The surface this nanobody covers is a stretch of β-sheet, where valines and aromatic rings lie among charged side chains and a strand offers its backbone for hydrogen bonding. It belongs to a DUF6504 domain-containing protein from Bacillota. All structures here are computed, as is every verdict on whether binding strengthens, weakens or holds.

Target sequence: MARLVDRPVERLETGPGGGPRRFRALGRSWTVARVVEVWKDTGCWWAGEGEKVFFRLETACGRLVELYRDQEAGKWFIYRVYD

Starting nanobody: QVQLQESGGGLVQAGGSLRLSCAASGGVSSLIAMAWFRQAPGKAREFAAGINIILGTTDYEDSVKGRFTISRDNAKNTMYLQMNSLKPEDTAVYYCAAGLRYSADGRYYPENYDYWGKGTQVTVSS

Folding the sequences together gives this model.
Amino acid sequence: MARLVDRPVERLETGPGGGPRRFRALGRSWTVARVVEVWKDTGCWWAGEGEKVFFRLETACGRLVELYRDQEAGKWFIYRVYD
Amino acid sequence: QVQLQESGGGLVQAGGSLRLSCAASGGVSSLIAMAWFRQAPGKAREFAAGINIILGTTDYEDSVKGRFTISRDNAKNTMYLQMNSLKPEDTAVYYCAAGLRYSADGRYYPENYDYWGKGTQVTVSS
């Protein structure tokens, strides 16, 4: 089951290529085990939203999550959590 | 639209080396993944090597690992395949592929790539 959350990531550590390694979101810490998919989306272009780079991640606890980085703001968000 | 143009193929003796190039043009900022596929006579097109443009990570089919090196020059929008210690079994048409999405588990499948070059022949003589 997937839940759309779209909330800020409070802290994020990146690896050599700028991909997420560890982060804090939704009141807990997450460690990335594997990057499963990467894609771009412009979101709601009619609302002036810029480009976002999405990452689907397997985490160390076994949960699948999606993060995105807002390219213009340089900020990270946790977009979706799978159960 | 993205256009891909391969170069660098040719005839080489076993044990030799070749370097393939794939120049990308057009909407190249949209690309997330690039890969080399190869098709030997009488066989299906198969993944040889791939690169995640966002993360810079690379991957290789087992039979070429340690002999082939994939790289990319971001400024030139050009991907390379350095092929060393070539064997007759490496004889194939080599295709450059590019995609708008990277998938770790799906990287082996040609249908997951959106743009293709016309291919360049590599022939390794015994």

Numbering runs sequentially along each chain, without an antibody scheme. In the binder's CDR3 loop, Tyr102 and Ala104 pair backbone to backbone with target Val38 and Val36, while Arg101 and Asp105 form salt bridges to target Glu37 and Arg34. From CDR2, Ile54 rests on target Val38 and Phe55, and Leu55 on target Val35. In CDR1, Ile32 lies against target Val38 and Lys40, and the backbone of Ser29 hydrogen-bonds to that lysine. This design is our first running best.

## Mutant 1

What happens with phenylalanine in place of Leu55, isoleucine in place of Tyr102 and glycine in place of Asp105?

Result: Predicted affinity falls sharply. The old residues touch target Val35, Val38 and Arg34, and glycine cannot replace aspartate's salt bridge. The mutant has no reliably modelled position on the target, so its contacts are unknown.

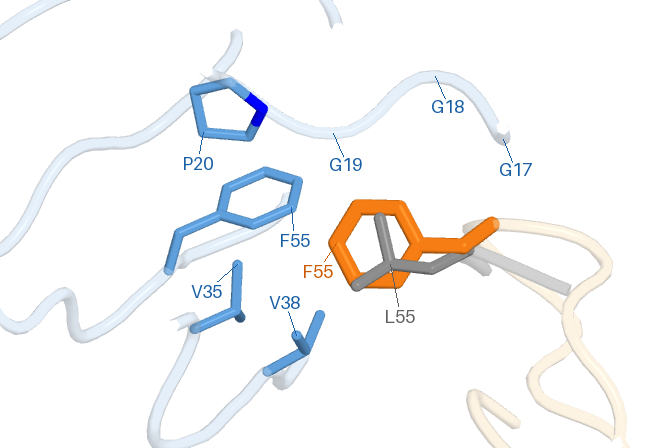
Phenylalanine in place of binder Leu55 near target Val35, Val38 and Phe55, with the old side chain gray, the new one orange and target residues blue. Only one of the repeated predictions is pictured each time, with dashes for its possible hydrogen bonds; the text counts only contacts that most of the models share.

## Mutant 2

How about glycine in place of Asn52, arginine in place of Leu55 and glutamate in place of Ala104?

Result: A large predicted loss. Leu55 and Ala104 sit against target Val35 and Val36, and charged replacements plausibly suit those nonpolar partners poorly. There is no trustworthy model of the complex to confirm this.

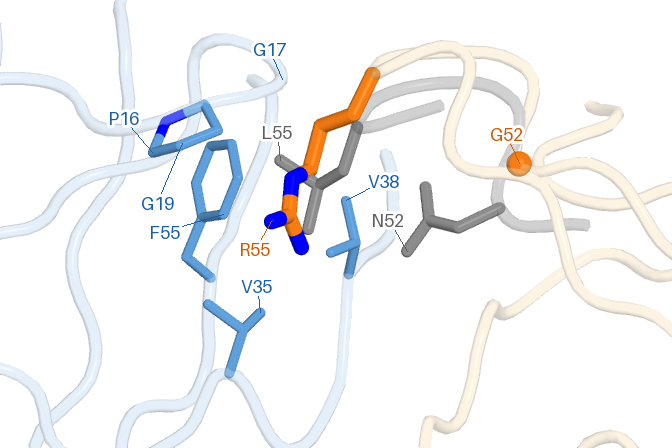
Arginine in place of Leu55 and glycine in place of Asn52, near target Val35, Val38 and Phe55.

## Mutant 3

What would you expect from arginine in place of Ser29, leucine in place of Tyr102 and valine in place of Ala104?

Result: The mutant comes out far behind in the prediction. Arg29 gains a salt bridge to target Glu51, and the backbone hydrogen bonds survive. However, positions 102 and 104 no longer nestle against target Val38 and Val36, suggesting that strand pairing also needs well-fitting side chains.

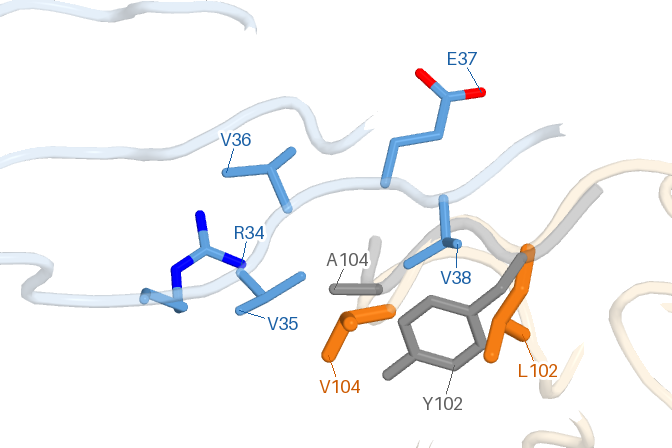
Leucine in place of Tyr102 and valine in place of Ala104, along target Arg34 to Val38.

## Mutant 4

Where do aspartate in place of Ser29, tyrosine in place of Leu100 and glycine in place of Tyr102 take us?

Result: They are predicted to impair binding severely. Leu100 only grazes target Trp39, but Tyr102 covers target Val38. Glycine removes that ring and may loosen the paired backbone, though the mutant's placement is too uncertain to tell.

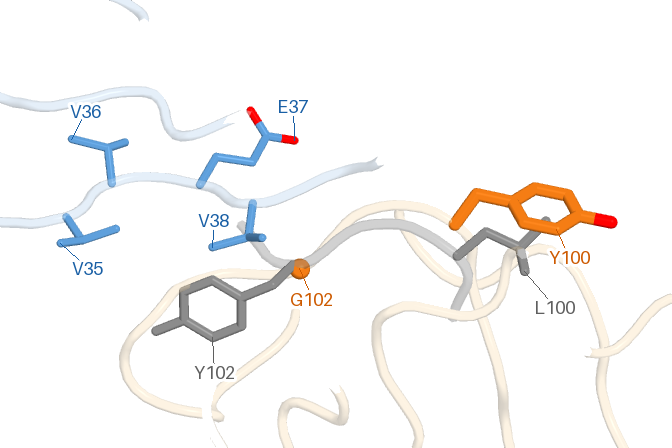
Glycine in place of Tyr102 and tyrosine in place of Leu100, beside target Val35 to Val38.

## Mutant 5

What follows from lysine in place of Arg101, methionine in place of Tyr102 and glutamine in place of Ser103?

Result: Predicted affinity falls steeply. Lysine keeps the charge that pairs with target Glu37, and methionine is nonpolar like target Val38, yet no convincing complex emerges. Shape may matter here as much as chemical class.

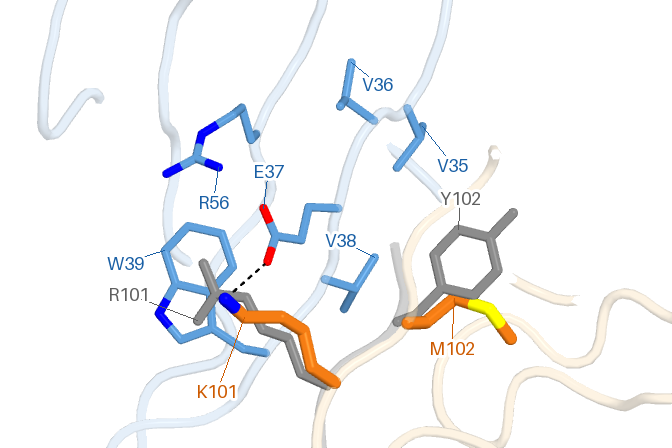
Lysine in place of Arg101 and methionine in place of Tyr102, near target Glu37, Val38, Trp39 and Arg56.

## Mutant 6

How does the binder fare with tyrosine in place of Ile54, lysine in place of Leu55 and methionine in place of Tyr102?

Result: It comes out far behind in the prediction. The original trio covers target Val35, Val38 and Phe55. Added bulk and charge could disrupt that hydrophobic cluster, but the new contacts cannot be modelled with confidence.

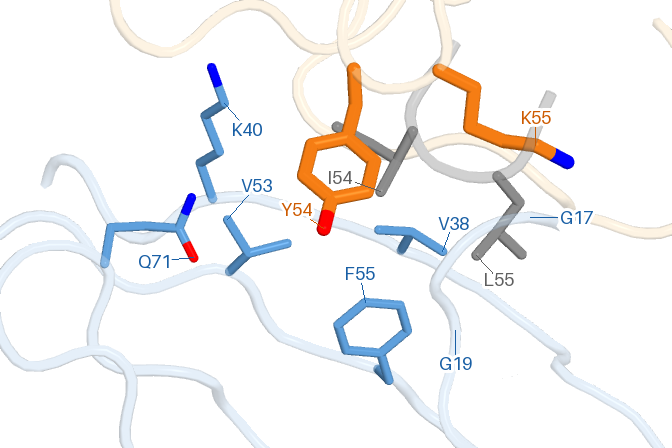
Tyrosine in place of Ile54 and lysine in place of Leu55, near target Val38, Val53 and Phe55.

## Mutant 7

And with leucine in place of Ile54, valine in place of Ala104 and glycine in place of Asp105?

Result: The predicted loss is large. Leu54 keeps target Phe55 but lets go of Val38, and Gly105 gives up the salt bridge to target Arg34. Val104 retains both contacts with target Val36, making the other two substitutions likelier causes.

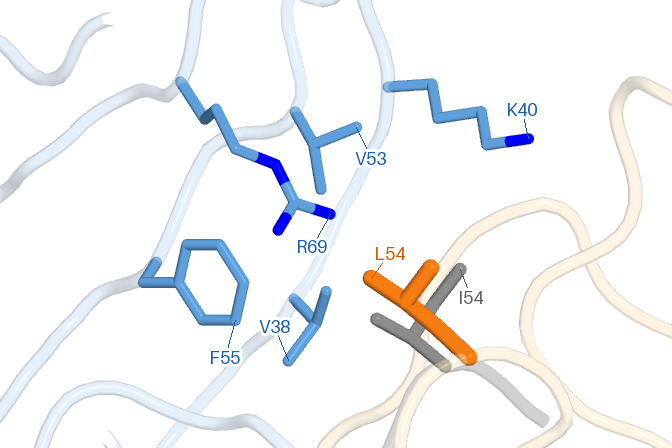
Leucine in place of Ile54, near target Val38, Val53 and Phe55.

## Mutant 8

What comes of glutamine in place of Ile54, threonine in place of Ser103 and serine in place of Asp105?

Result: Predicted affinity falls a long way. Gln54 extends its reach to target Val53 and Thr103 settles against target Glu37, but Ser105 loses the bridge to target Arg34. The missing charge, or a polar amide on a hydrophobic patch, may outweigh the extra contact.

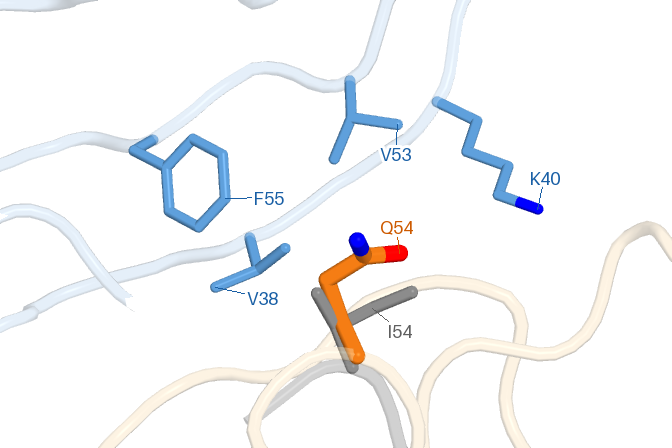
Glutamine in place of Ile54, near target Val38, Val53 and Phe55.

## Mutant 9

Which way does the prediction move with threonine in place of Ser29, threonine in place of Ile54 and isoleucine in place of Arg101?

Result: A predicted loss, so the starting design remains the running best. Both threonines preserve their predecessors' contacts. Ile101 still leans on target Trp39 and escapes the like charge of target Arg56, but forfeits the bridge to Glu37, possibly a poor trade.

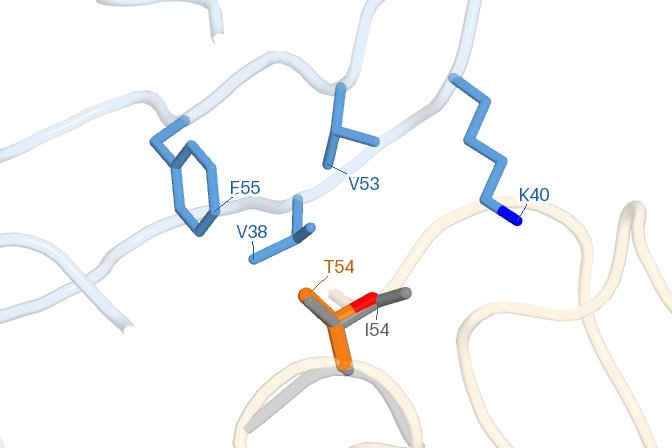
Threonine in place of Ile54, near target Val38 and Phe55.

## Mutant 10

What about asparagine in place of Ser29, valine in place of Ile54 and phenylalanine in place of Tyr102?

Result: Predicted affinity rises, and all three substitutions enter the running best. Asn29 keeps the backbone bond to target Lys40, Val54 still meets target Val38 and Phe55, and Phe102 holds Val38 as tyrosine does. Shedding a hydroxyl may suit this nonpolar spot, but these unchanged contacts do not explain the gain.

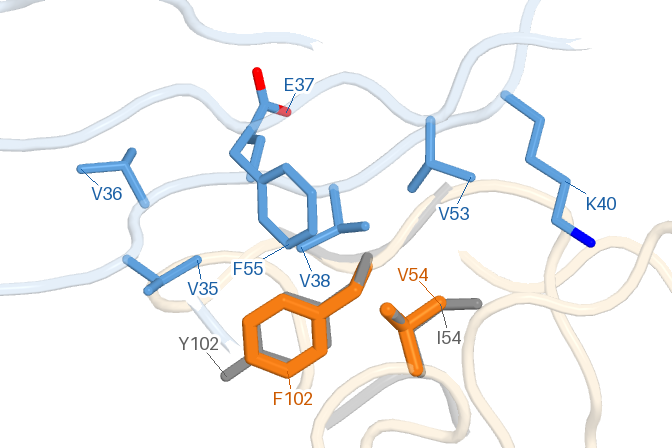
Valine in place of Ile54 and phenylalanine in place of Tyr102, around target Val38 and Phe55.

## Mutant 11

What do tyrosine in place of Ile32, isoleucine in place of Leu55 and tryptophan in place of Arg101 do to this running best?

Result: They are predicted to impair binding greatly. Tryptophan cannot form arginine's salt bridge to target Glu37, and tyrosine may crowd the space Ile32 fills against target Val38, Trp39 and Lys40. No dependable bound arrangement is found.

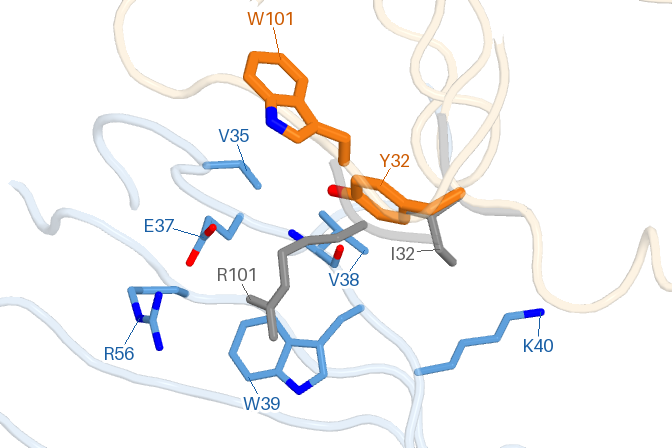
Tyrosine in place of Ile32 and tryptophan in place of Arg101, laid onto the earlier design's pose near target Glu37 to Lys40.

## Mutant 12

How would you judge threonine in place of Ile32, isoleucine in place of Val54 and glutamate in place of Asp105?

Result: This mutant comes out ahead in the prediction and becomes the running best. Thr32 stays against target Val38 and Trp39, giving up Lys40 but adding a hydrogen bond to the Val38 backbone. The restored Ile54 touches the same partners as valine, and Glu105 preserves the bridge to target Arg34. Elsewhere, binder Asn29 gains a hydrogen bond to target Glu51. The new bonds plausibly help, although no single substitution can take the credit.

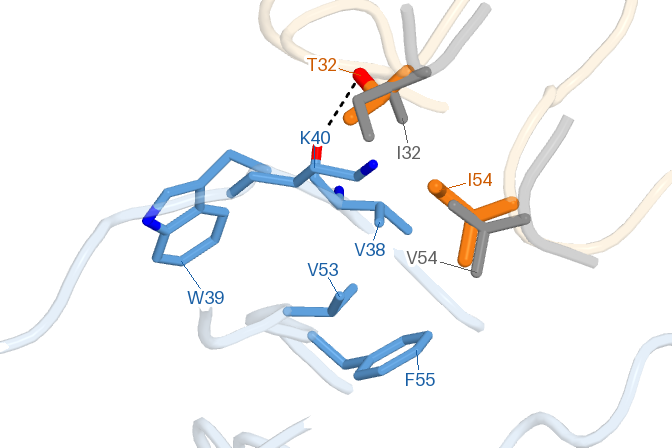
Isoleucine in place of Val54 and threonine in place of Ile32, near target Val38, Trp39 and Phe55.

## Mutant 13

What is the effect of phenylalanine in place of Leu31, isoleucine in place of Thr57 and valine in place of Leu100?

Result: Predicted affinity falls. These positions at most brush the target, before and after. Binder Asn29 loses its bond to target Glu51, so the cost may be indirect, through a shift in the loops.

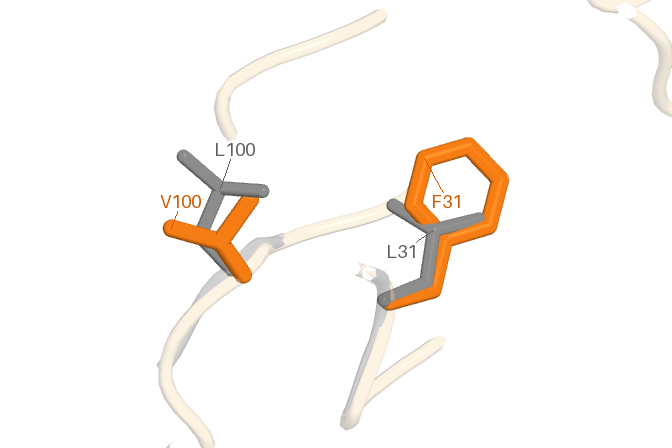
Valine in place of Leu100 and phenylalanine in place of Leu31, with no target residue close enough to draw.

## Mutant 14

What if we have phenylalanine in place of Leu55, lysine in place of Arg101 and alanine in place of Ser103?

Result: A heavy predicted loss. Lys101 keeps arginine's contacts, and position 103 remains marginal. The new ring leaves target Val35 for Gly17, Gly18 and Gly19, while still touching target Phe55. Binder Asn29, Thr32 and Ile54 lose contacts with target Glu51, Val38 and Phe55, respectively, perhaps because the ring displaces the loops.

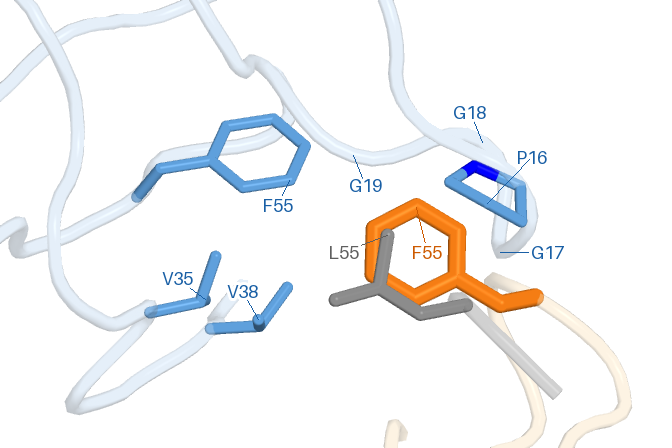
Phenylalanine in place of binder Leu55, near target Gly17 to Gly19, Val35 and Phe55.

## Mutant 15

How do phenylalanine in place of Thr32, isoleucine in place of Leu100 and tyrosine in place of Phe102 play out?

Result: Predicted affinity falls sharply. Positions 100 and 102 keep their contacts. Phe32 spreads onto target Lys40 and Val53 but lacks threonine's hydrogen bond. Its bulk may unsettle other residues, since binder Asn29, Ile54 and Leu55 lose their respective holds on target Glu51, Val38 and Phe55.

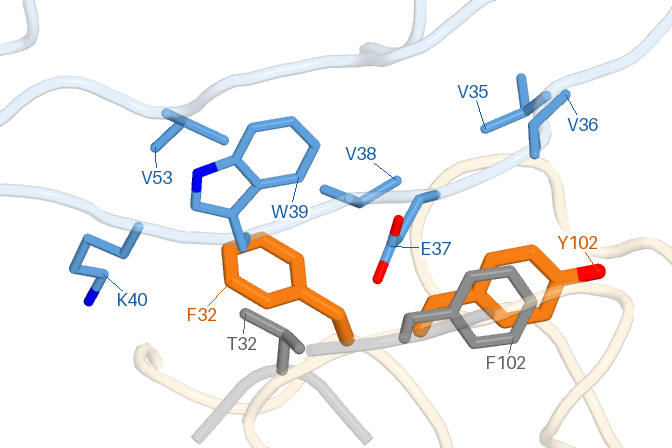
Phenylalanine in place of Thr32 and tyrosine in place of Phe102, near target Val38, Trp39, Lys40 and Val53.

## Mutant 16

What is your guess for serine in place of Asn29, tyrosine in place of Phe102 and serine in place of Ala104?

Result: The mutant comes out behind in the prediction. Ser104 adds hydrogen bonds to target Arg34 and the Val36 backbone, while Ser29 loses the bond to target Glu51 and Tyr102 keeps the ring's contacts. Reversing two earlier substitutions may cost more than the new bonds return.

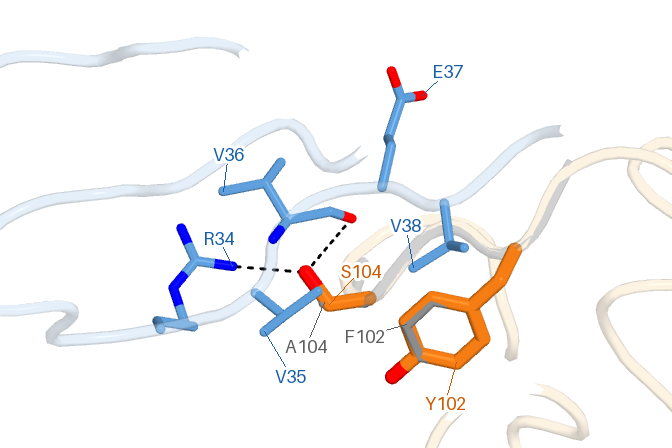
Tyrosine in place of Phe102 and serine in place of Ala104, along target Arg34 to Val38.

## What does this target want?

The best design overall is mutant 12, which differs from the start by Asn29, Thr32, Phe102 and Glu105.

Final sequence: QVQLQESGGGLVQAGGSLRLSCAASGGVNSLTAMAWFRQAPGKAREFAAGINIILGTTDYEDSVKGRFTISRDNAKNTMYLQMNSLKPEDTAVYYCAAGLRFSAEGRYYPENYDYWGKGTQVTVSS

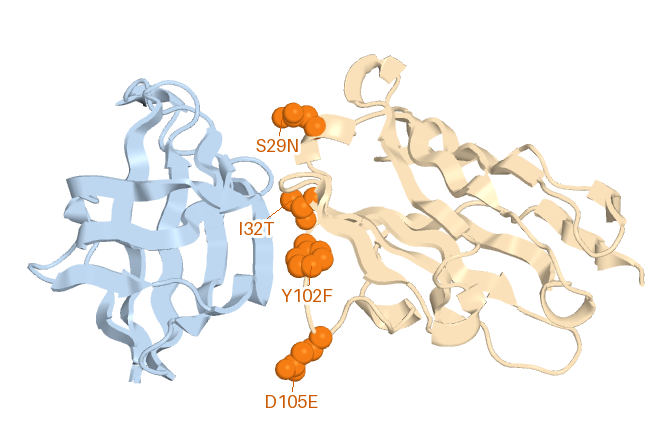
The whole final complex, with the target pale blue, the binder pale orange and side chains that differ from the start as orange spheres.

Because the substitutions come in groups, preferences at single positions are inferences. The predictions favor a CDR3 that pairs with the target strand, with an aromatic ring at 102, preferably phenylalanine, over target Val38 and a small alanine at 104 against Val36. Salt bridges flank this pairing: arginine at 101 meets target Glu37, and an acidic side chain at 105 meets target Arg34.

In CDR2, they favor branched aliphatic side chains, isoleucine or valine at 54 and leucine at 55, over target Val35, Val38 and Phe55. In CDR1, they favor compact hydrogen-bonding residues, threonine at 32 for the target Val38 backbone and asparagine at 29 for target Glu51.

They argue against removing either salt bridge, losing the ring at 102, putting rings at 32, 54 or 55, or setting charges against the target's valines. Extra contacts are not expected to help when they come at the expense of this fit.